The target was an N-acetylmuramoyl-L-alanine amidase from Prevotella communis, a member of an enzyme family that cleaves bacterial cell-wall peptidoglycan.

Target sequence: MRHIKYIIINDSMPEVSRGKSSNIRIDNLGYHYVINSQGEMLNPIDVSNPANLTLETRNLKPETKHLKPQEVERLNACSIGVKYNGKLSDPRLRPLLLALLNELHQYYPEVTILAKSEYDRYHVRVRKDMNQLRRELSDMI

The site comprised a loop and strand from Ser37 to Leu42, a largely helical stretch from Pro91 to Gln106, and a second helical patch formed by Glu136, Asp139 and Met140. The binder, a 76-residue miniprotein, met this surface mainly through its N-terminal loop and first two helices.

Starting binder sequence: VETASAMLLRRFYGNLDLILRRNAGDPARIRRKARKMYRIVSRQLGDIGPFYKSEEERREAFRRAREARDEALRVR

Modelled complex:
């Protein structure tokens, strides 16, 4: 159906989850899978539909300034989005993320797994914690 | 909405099914891979401790994992 090149993990934890929860629910929009801080998984978008990943990082990078609308659309068309509402180091939630990624890898064995923060039009910014996650996933396969 | 234990068990069942299909005719390899996968899911089911709604849910999750492992180990 859709050709999937990426699994994009958004592991940003908005500070509003400590004071206000409404923004974290909005931040879940556009992702195929959501792992919430209570250890539950939601699947609000069927994988046959494109993602709606927000690549705005106006505090960090002008990514939308360097990406044409067509490029953003192509990224969304070839990606599965995962919103992970926990720290990658959280020993309670990390197994759920790994279980989901292992399942997705069975269907898409050639997919590249990136954090949203690692996606960069100029070059991929490699995160050490994401490398550890990808290595651990590889050991499970 | 899927709970943490349900998610881990579903993945474990899928992994066992894949092991059985890809290693048909090699029961020693199936048993070895099933035991490895059980060790992984068993650790994960322990790690999600705070997410269980009750001790009954925890016991049931581990019981189901053992039952699936044992079924895979009986393959000839």
């Amino acid at each position: 159906m859709r050709h999937i090149k990426y699994i994009i993990i958004n592991d940003s934890m908005p500070e509003v989850s400590r004071g206000k929860s409404s923004n974290i629910r909005i931040d879940n929009l556009g992702y195929h899978y959501v792992i919430n801080s209570q250890g539950e998984m939601l699947n609000p978008i069927d994988v046959s539909n494109p993602a709606n990943l927000t690549l705005e990082t106006r505090n960090l990078k002008p990514e939308t300034k360097h990406l044409k609308p067509q490029e953003v659309e192509r990224l969304n068309a070839c990606s599965i989005g995962v919103k992970y509402n926990g720290k990658l180091s959280d020993p309670r939630l990390r197994p759920l993320l790994l279980a989901l990624l292992n399942e997705l890898h069975q269907y898409y064995p050639e997919v590249t797994i990136l954090a949203k923060s690692e996606y960069d039009r100029y070059h991929v910014r490699v995160r050490k914690d994401m490398n550890q996650l990808r290595r651990e996933l590889s050991d499970m396969i | 909405v899927e709970t943490a234990s349900a998610m881990l068990l579903r993945r474990f069942y899928g992994n066992l099914d894949l092991i059985l299909r890809r290693n048909a005719g090699d029961p020693a390899r199936i048993r070895r891979k099933a035991r490895k996968m059980y060790r992984i899911v068993s650790r994960q089911l322990g790690d999600i401790g705070p997410f269980y709604k009750s001790e009954e849910e925890r016991r049931e999750a581990f019981r189901r994992a053992r039952e699936a492992r044992d079924e895979a180990l009986r393959v000839r």

Each variant was compared with the parent, the best design up to that point. All structures and binding outcomes described here were computed, and none was measured.

## Variant 1: Ala4 to Met

In helix 1 of the binder, Ala4 lay against target Leu96 and formed a backbone hydrogen bond with target Gly39. With Met in its place, predicted binding was far weaker. No reliable binding pose emerged, suggesting that the closely paired backbones left no room for a long side chain.

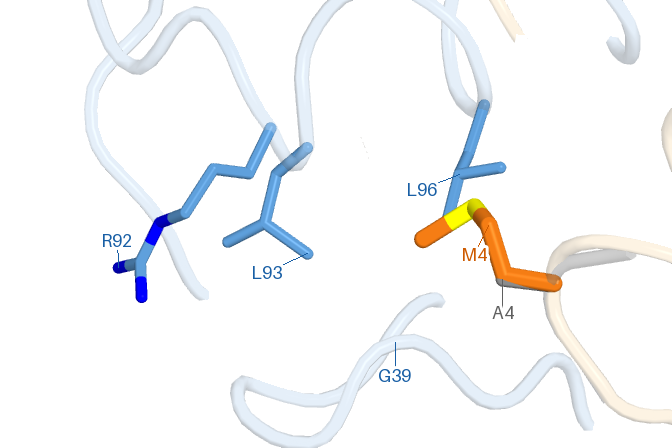
Ala4 to Met laid onto the parent's pose near target Gly39 and Leu96, with the old side chain gray, the new one orange and target residues blue. Each close-up shows one of several predicted models, with close polar atoms joined by dashes; some don't hold up in repeat predictions, and the text doesn't count them.

## Variant 2: Lys36 to Tyr

Lys36, in binder helix 2, only grazed target Asp139. Its replacement by Tyr left predicted binding essentially unchanged, and the parent was kept. The ring found no lasting partner, as might be expected at the rim of an interface.

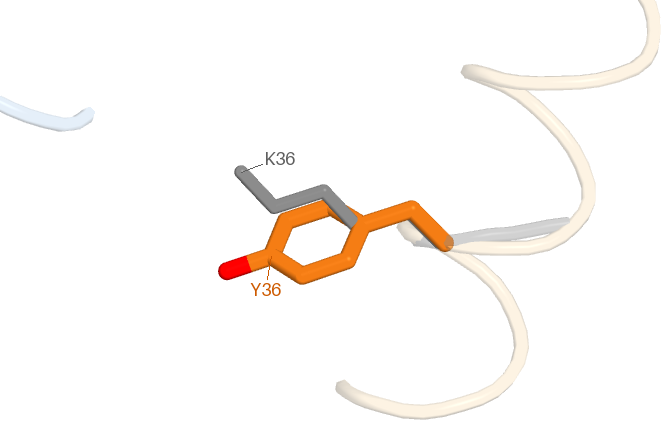
Lys36 to Tyr, with the parent laid onto the variant's pose and no target residue close enough to draw.

## Variant 3: Ala4 to Leu and Ile40 to Leu

Leucine replaced both Ala4, beside target Gly39 and Leu96, and Ile40, which rested on target Met140 from helix 2. The variant ranked far worse and could not be placed confidently on the target. Crowding at position 4 would agree with variant 1, although a contribution from Leu40 could not be excluded.

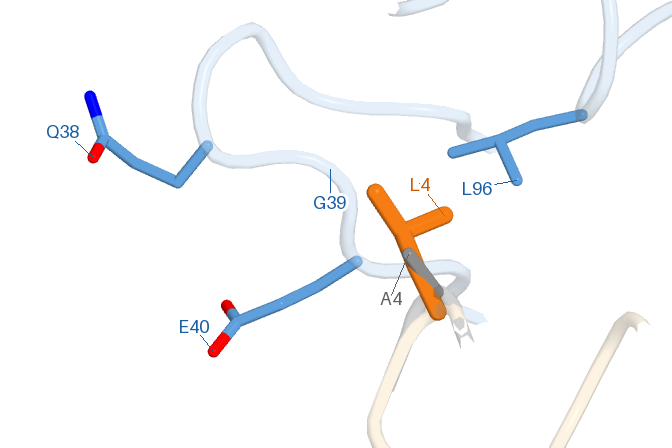
Ala4 to Leu laid onto the parent's pose, with target Gln38, Gly39, Glu40 and Leu96.

## Variant 4: Glu2 to Arg

Glu2, in the binder's N-terminal loop, was hydrogen bonded to target Met41, backbone to backbone. Arg at this position improved predicted binding, and the variant became the parent. Arg2 kept the backbone bond, packed against Met41 and formed a salt bridge with target Glu103. The gain probably came from a long, positive side chain able to reach that carboxylate.

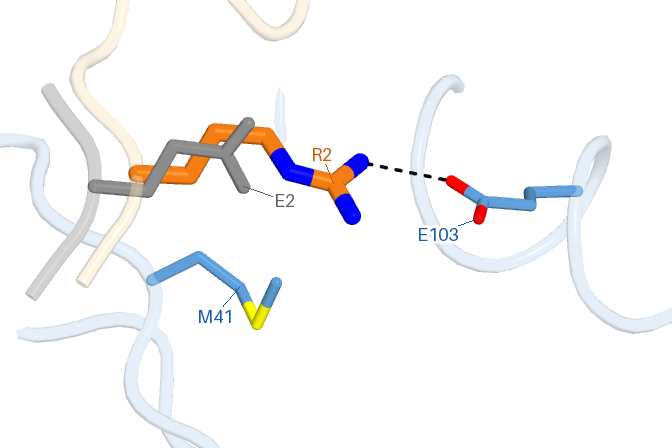
Glu2 to Arg, with target Met41 and Glu103.

## Variant 5: Gln44 to Phe and Asp47 to Gln

In binder helix 2, Gln44 touched target Pro95, while Asp47 scarcely reached target Pro91 and Arg92. The double replacement came out ahead in the prediction and was carried forward. Phe44 covered target Pro95, Leu98 and Met140, and Gln47 contacted Pro95 and hydrogen bonded to the Pro91 backbone. Either wider nonpolar coverage or the exchange of a charge for a neutral amide could have helped, and this variant did not separate them.

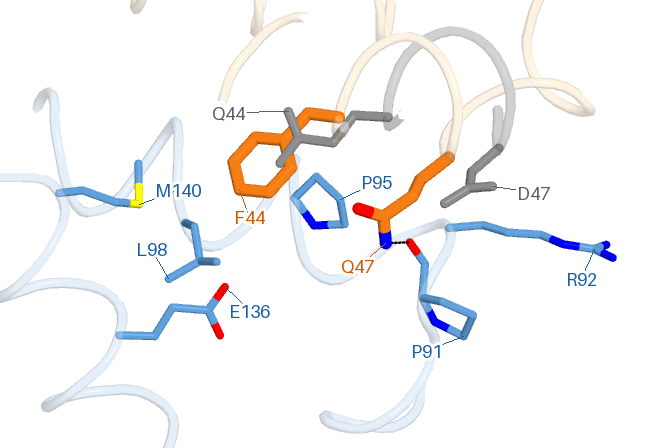
Gln44 to Phe and Asp47 to Gln, with target Pro91, Arg92, Pro95, Leu98 and Met140.

## Variant 6: Arg2 to Glu and Met7 to Leu

Binder Arg2 had engaged target Met41 and Glu103, and Met7 in helix 1 had lain against target Met41 and Leu96. Predicted binding was stronger after the two replacements, making this the new parent. Glu2 retained only the backbone bond, whereas Leu7 kept the contacts of Met7 and added target Ala99. Elsewhere, binder Ile48 met target Pro95. Branched, less flexible Leu may have suited this nonpolar surface, although it was not tested alone. The salt bridge from position 2 was evidently dispensable.

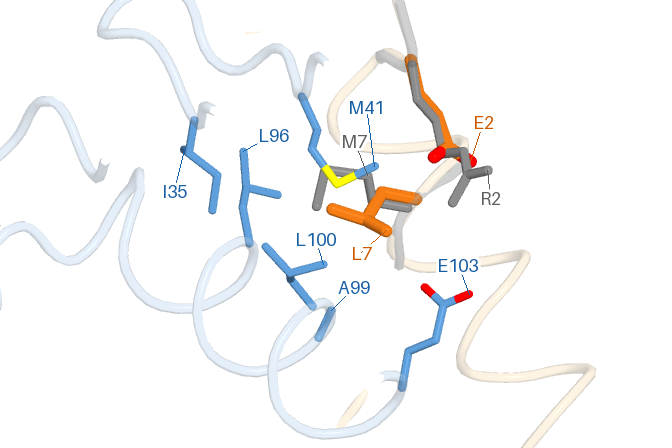
Met7 to Leu and Arg2 to Glu, with target Met41, Leu96, Ala99 and Glu103.

## Variant 7: Glu2 to Lys and Phe51 to Ile

Glu2 paired with the backbone of target Met41, and Phe51, in binder helix 2, sat among target Gln38, Gly39, Arg92 and Leu93. The variant fell far behind in the prediction, with no dependable pose. Because position 2 had already accepted a positive charge, loss of the aromatic ring seemed the likelier cause.

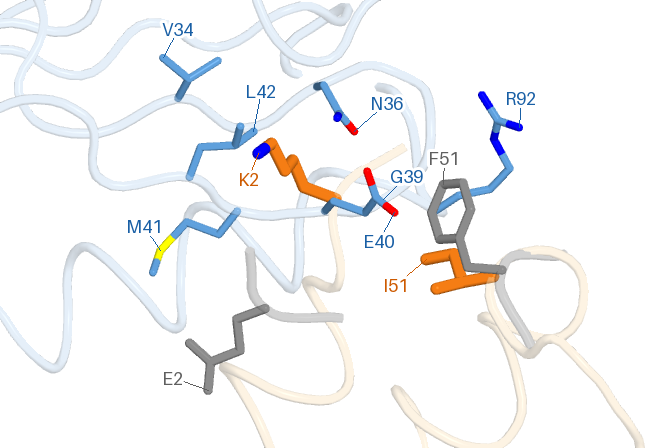
Phe51 to Ile and Glu2 to Lys laid onto the parent's pose, with target Gly39, Glu40, Met41 and Arg92.

## Variant 8: Val1 to Phe and Phe51 to Pro

The binder's first residue, Val1, touched target Glu40 and Leu42, while Phe51 spanned the target segments around Gly39 and Arg92. Replacing both greatly reduced predicted binding, and no convincing complex was modelled. Proline removed the aromatic surface and may have distorted the helix, but extra bulk at position 1 could also have interfered.

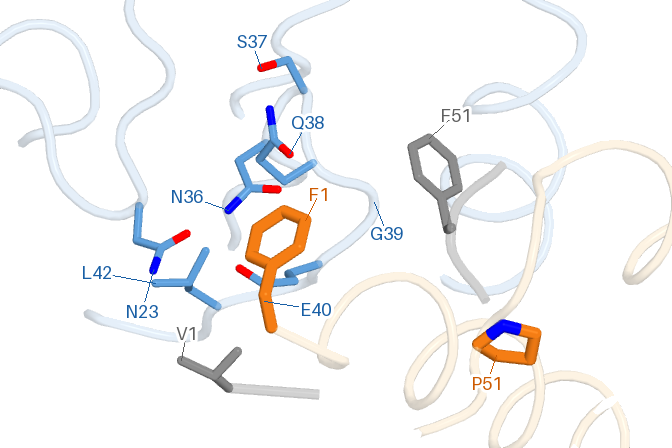
Phe51 to Pro and Val1 to Phe laid onto the parent's pose, with target Gln38, Gly39, Glu40 and Leu42.

## Variant 9: Phe44 to Met

Binder Phe44 covered target Pro95, Leu98 and Met140. The Met variant ranked about level with the parent and was not adopted. Met44 reached the same residues, implying that this patch did not require an aromatic ring.

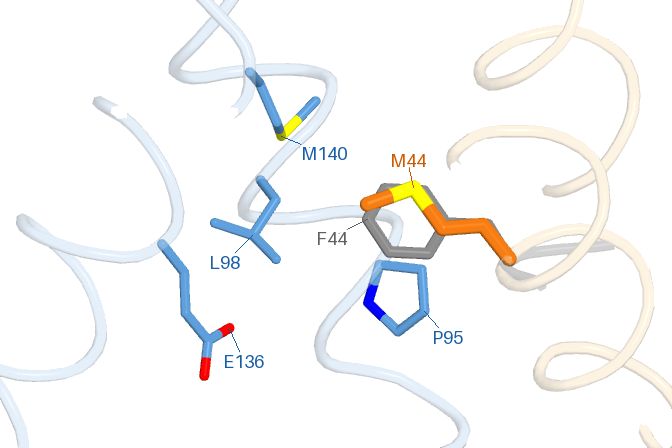
Phe44 to Met, with target Pro95, Leu98, Glu136 and Met140.

## Variant 10: Phe44 to Gln

Over the same nonpolar patch, Phe44 was returned to the original Gln. Predicted binding was nearly unchanged, and the parent retained Phe. Gln44 touched only target Pro95, and the losses elsewhere included the salt bridge from binder Arg43 to target Glu136 and the hydrogen bond from binder Gln47 to target Pro91. Neither the ring nor that hydrogen bond appeared essential here, so the contacts did not readily explain the gain in variant 5.

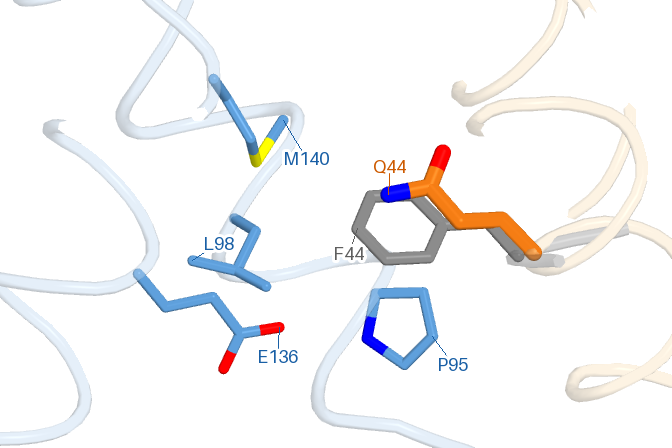
Phe44 to Gln, with target Pro95, Leu98, Glu136 and Met140.

## Variant 11: Leu8 to Met and Arg11 to Asp

In binder helix 1, Leu8 rested on target Pro95 and Leu96, and Arg11 lay along target Ala99 and Glu103 while hydrogen bonding to Gln106. Predicted binding became far weaker. Neither new residue held a stable contact, and binder Gln47 lost its bond to target Pro91. A short, negative Asp was plausibly repelled by Glu103, though its effect was not separated from that of Met8.

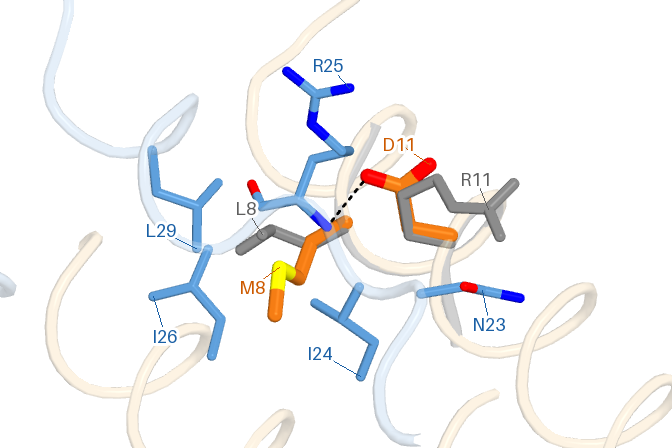
Arg11 to Asp and Leu8 to Met, with the parent laid onto the variant's pose near target Asn23, Ile24, Arg25, Ile26 and Leu29.

## Variant 12: Leu8 to Phe and Phe51 to Asn

These replacements enlarged Leu8, next to target Pro95 and Leu96, and put a small amide where Phe51 had met target Gln38, Gly39, Arg92 and Leu93. The design ranked far worse, and its placement was uncertain. Crowding at position 8, lost packing at position 51, or both could have been responsible.

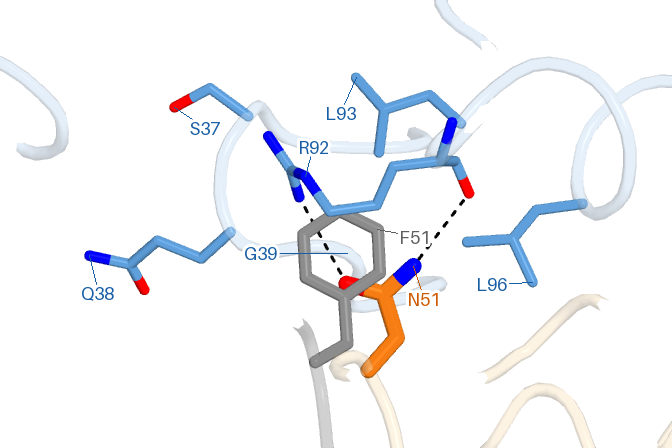
Phe51 to Asn, with target Gln38, Gly39, Arg92 and Leu93.

## Variant 13: Arg11 to Lys and Phe51 to Thr

Binder Arg11 contacted target Ala99, Glu103 and Gln106, and Phe51 lay between target Gly39 and Arg92. With Lys and Thr in their places, predicted binding was sharply reduced. Lys11 formed a salt bridge with Glu103, but Thr51 reached only Arg92. The binder shifted and lost its backbone bonds to target Gly39 and Met41, suggesting that the ring had helped hold it in register, although Lys11 may have shared in the effect.

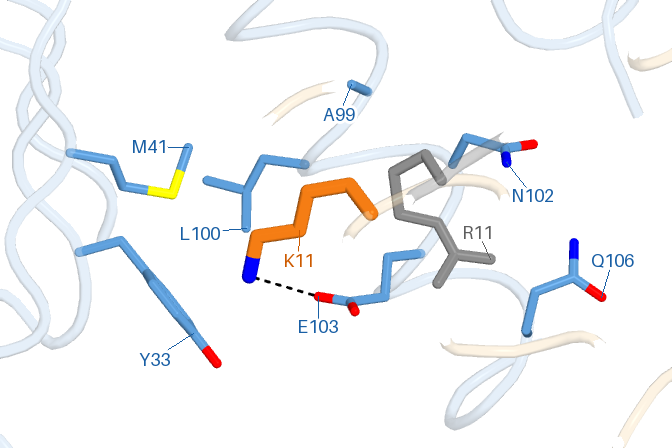
Arg11 to Lys, with target Met41, Ala99, Glu103 and Gln106.

## Variant 14: Lys36 to His

In this parent, binder Lys36 hydrogen bonded to the backbone of target Asp139. The His variant came out behind in the prediction. His36 bonded to the backbones of both Asp139 and Met140, while contacts on binder helix 1 rearranged. Arg11 took over the salt bridge to target Glu103 from Arg10 and lost its bond to target Gln106, and Phe12 replaced Leu7 against target Ala99. The local contacts did not explain the decline, which may have reflected these more distant changes.

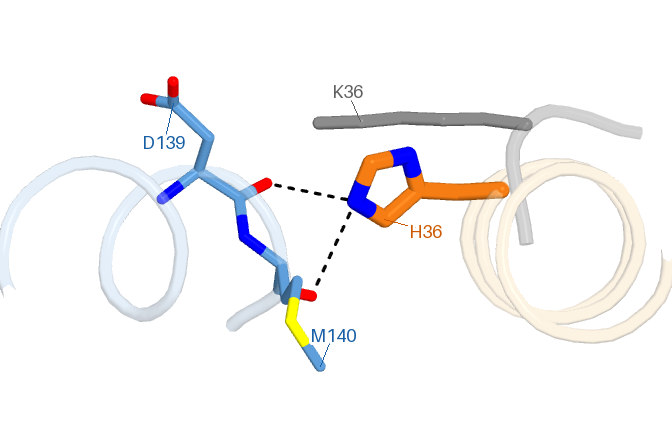
Lys36 to His, with target Asp139 and Met140.

## Variant 15: Arg10 to Val and Ile48 to Pro

Arg10 in binder helix 1 formed a salt bridge with target Glu103, and Ile48 in helix 2 touched target Pro95. The double replacement ranked far worse and yielded no trustworthy pose. Val could not preserve the charge pair and Pro may have disrupted the helix, so either was a plausible cause.

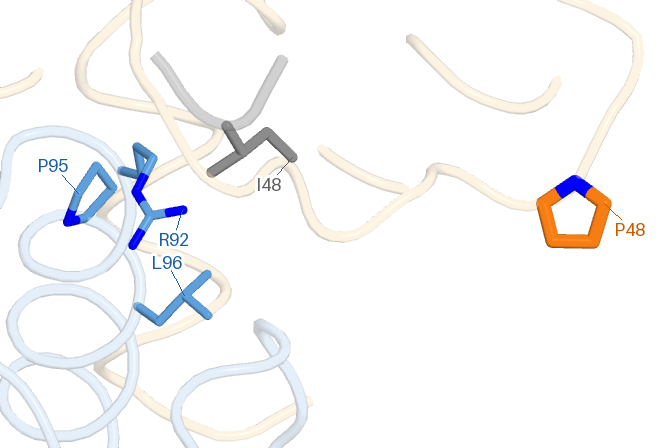
Ile48 to Pro laid onto the parent's pose, with target Arg92, Pro95 and Leu96.

## Variant 16: Ile40 to Leu and Phe51 to Ile

Binder Ile40 leaned on target Met140, and Phe51 on target Gln38, Gly39, Arg92 and Leu93. Predicted binding was far weaker, with no well-defined complex. Both replacements were hydrophobic, pointing to side-chain shape as the problem, but neither was ever tested alone.

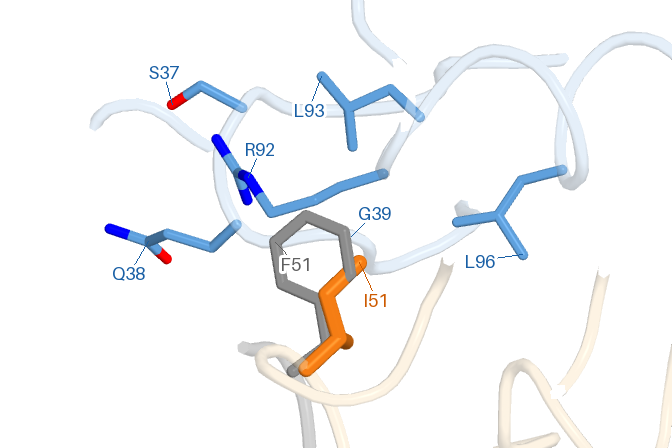
Phe51 to Ile, with target Gln38, Gly39, Arg92 and Leu93.

## The resulting design and the target's preferences

Variant 6 was the best design overall. It differed from the start by Met7 to Leu, Gln44 to Phe and Asp47 to Gln, ranked far better, and had a confidently predicted interface.

Final binder sequence: VETASALLLRRFYGNLDLILRRNAGDPARIRRKARKMYRIVSRFLGQIGPFYKSEEERREAFRRAREARDEALRVR

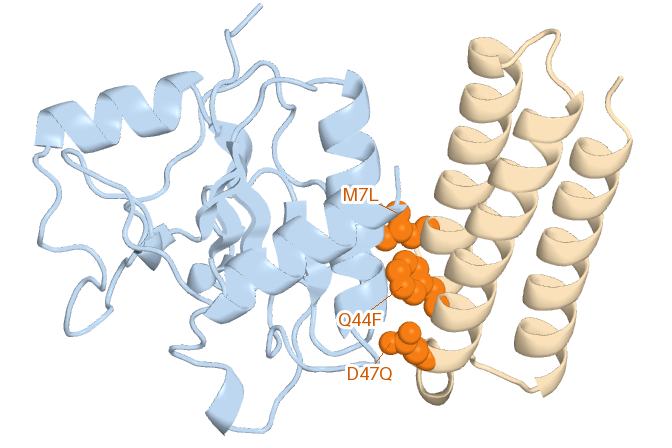
The final complex, with the target pale blue, the binder pale orange and the side chains that differ from the start as orange spheres.

The predictions favored a binder whose positions 2 and 4 paired with the backbone of target Met41 and Gly39, with a small side chain at position 4. Along helix 1, the favored arrangement placed leucines at 7 and 8 over the nonpolar surface around target Leu96, and arginines at 10 and 11 near target Glu103. On helix 2, it combined nonpolar Ile40 and Ile48 and neutral Gln47 with aromatic Phe51 between target Gly39 and Arg92. Position 44 was permissive, accepting Phe, Met or Gln.

The predictions disfavored bulk at binder position 4 and His at 36. They also went strongly against every variant that removed Phe51, put Pro into helix 2 or removed the positive charge at 10 or 11, although each of those changes was accompanied by a second replacement.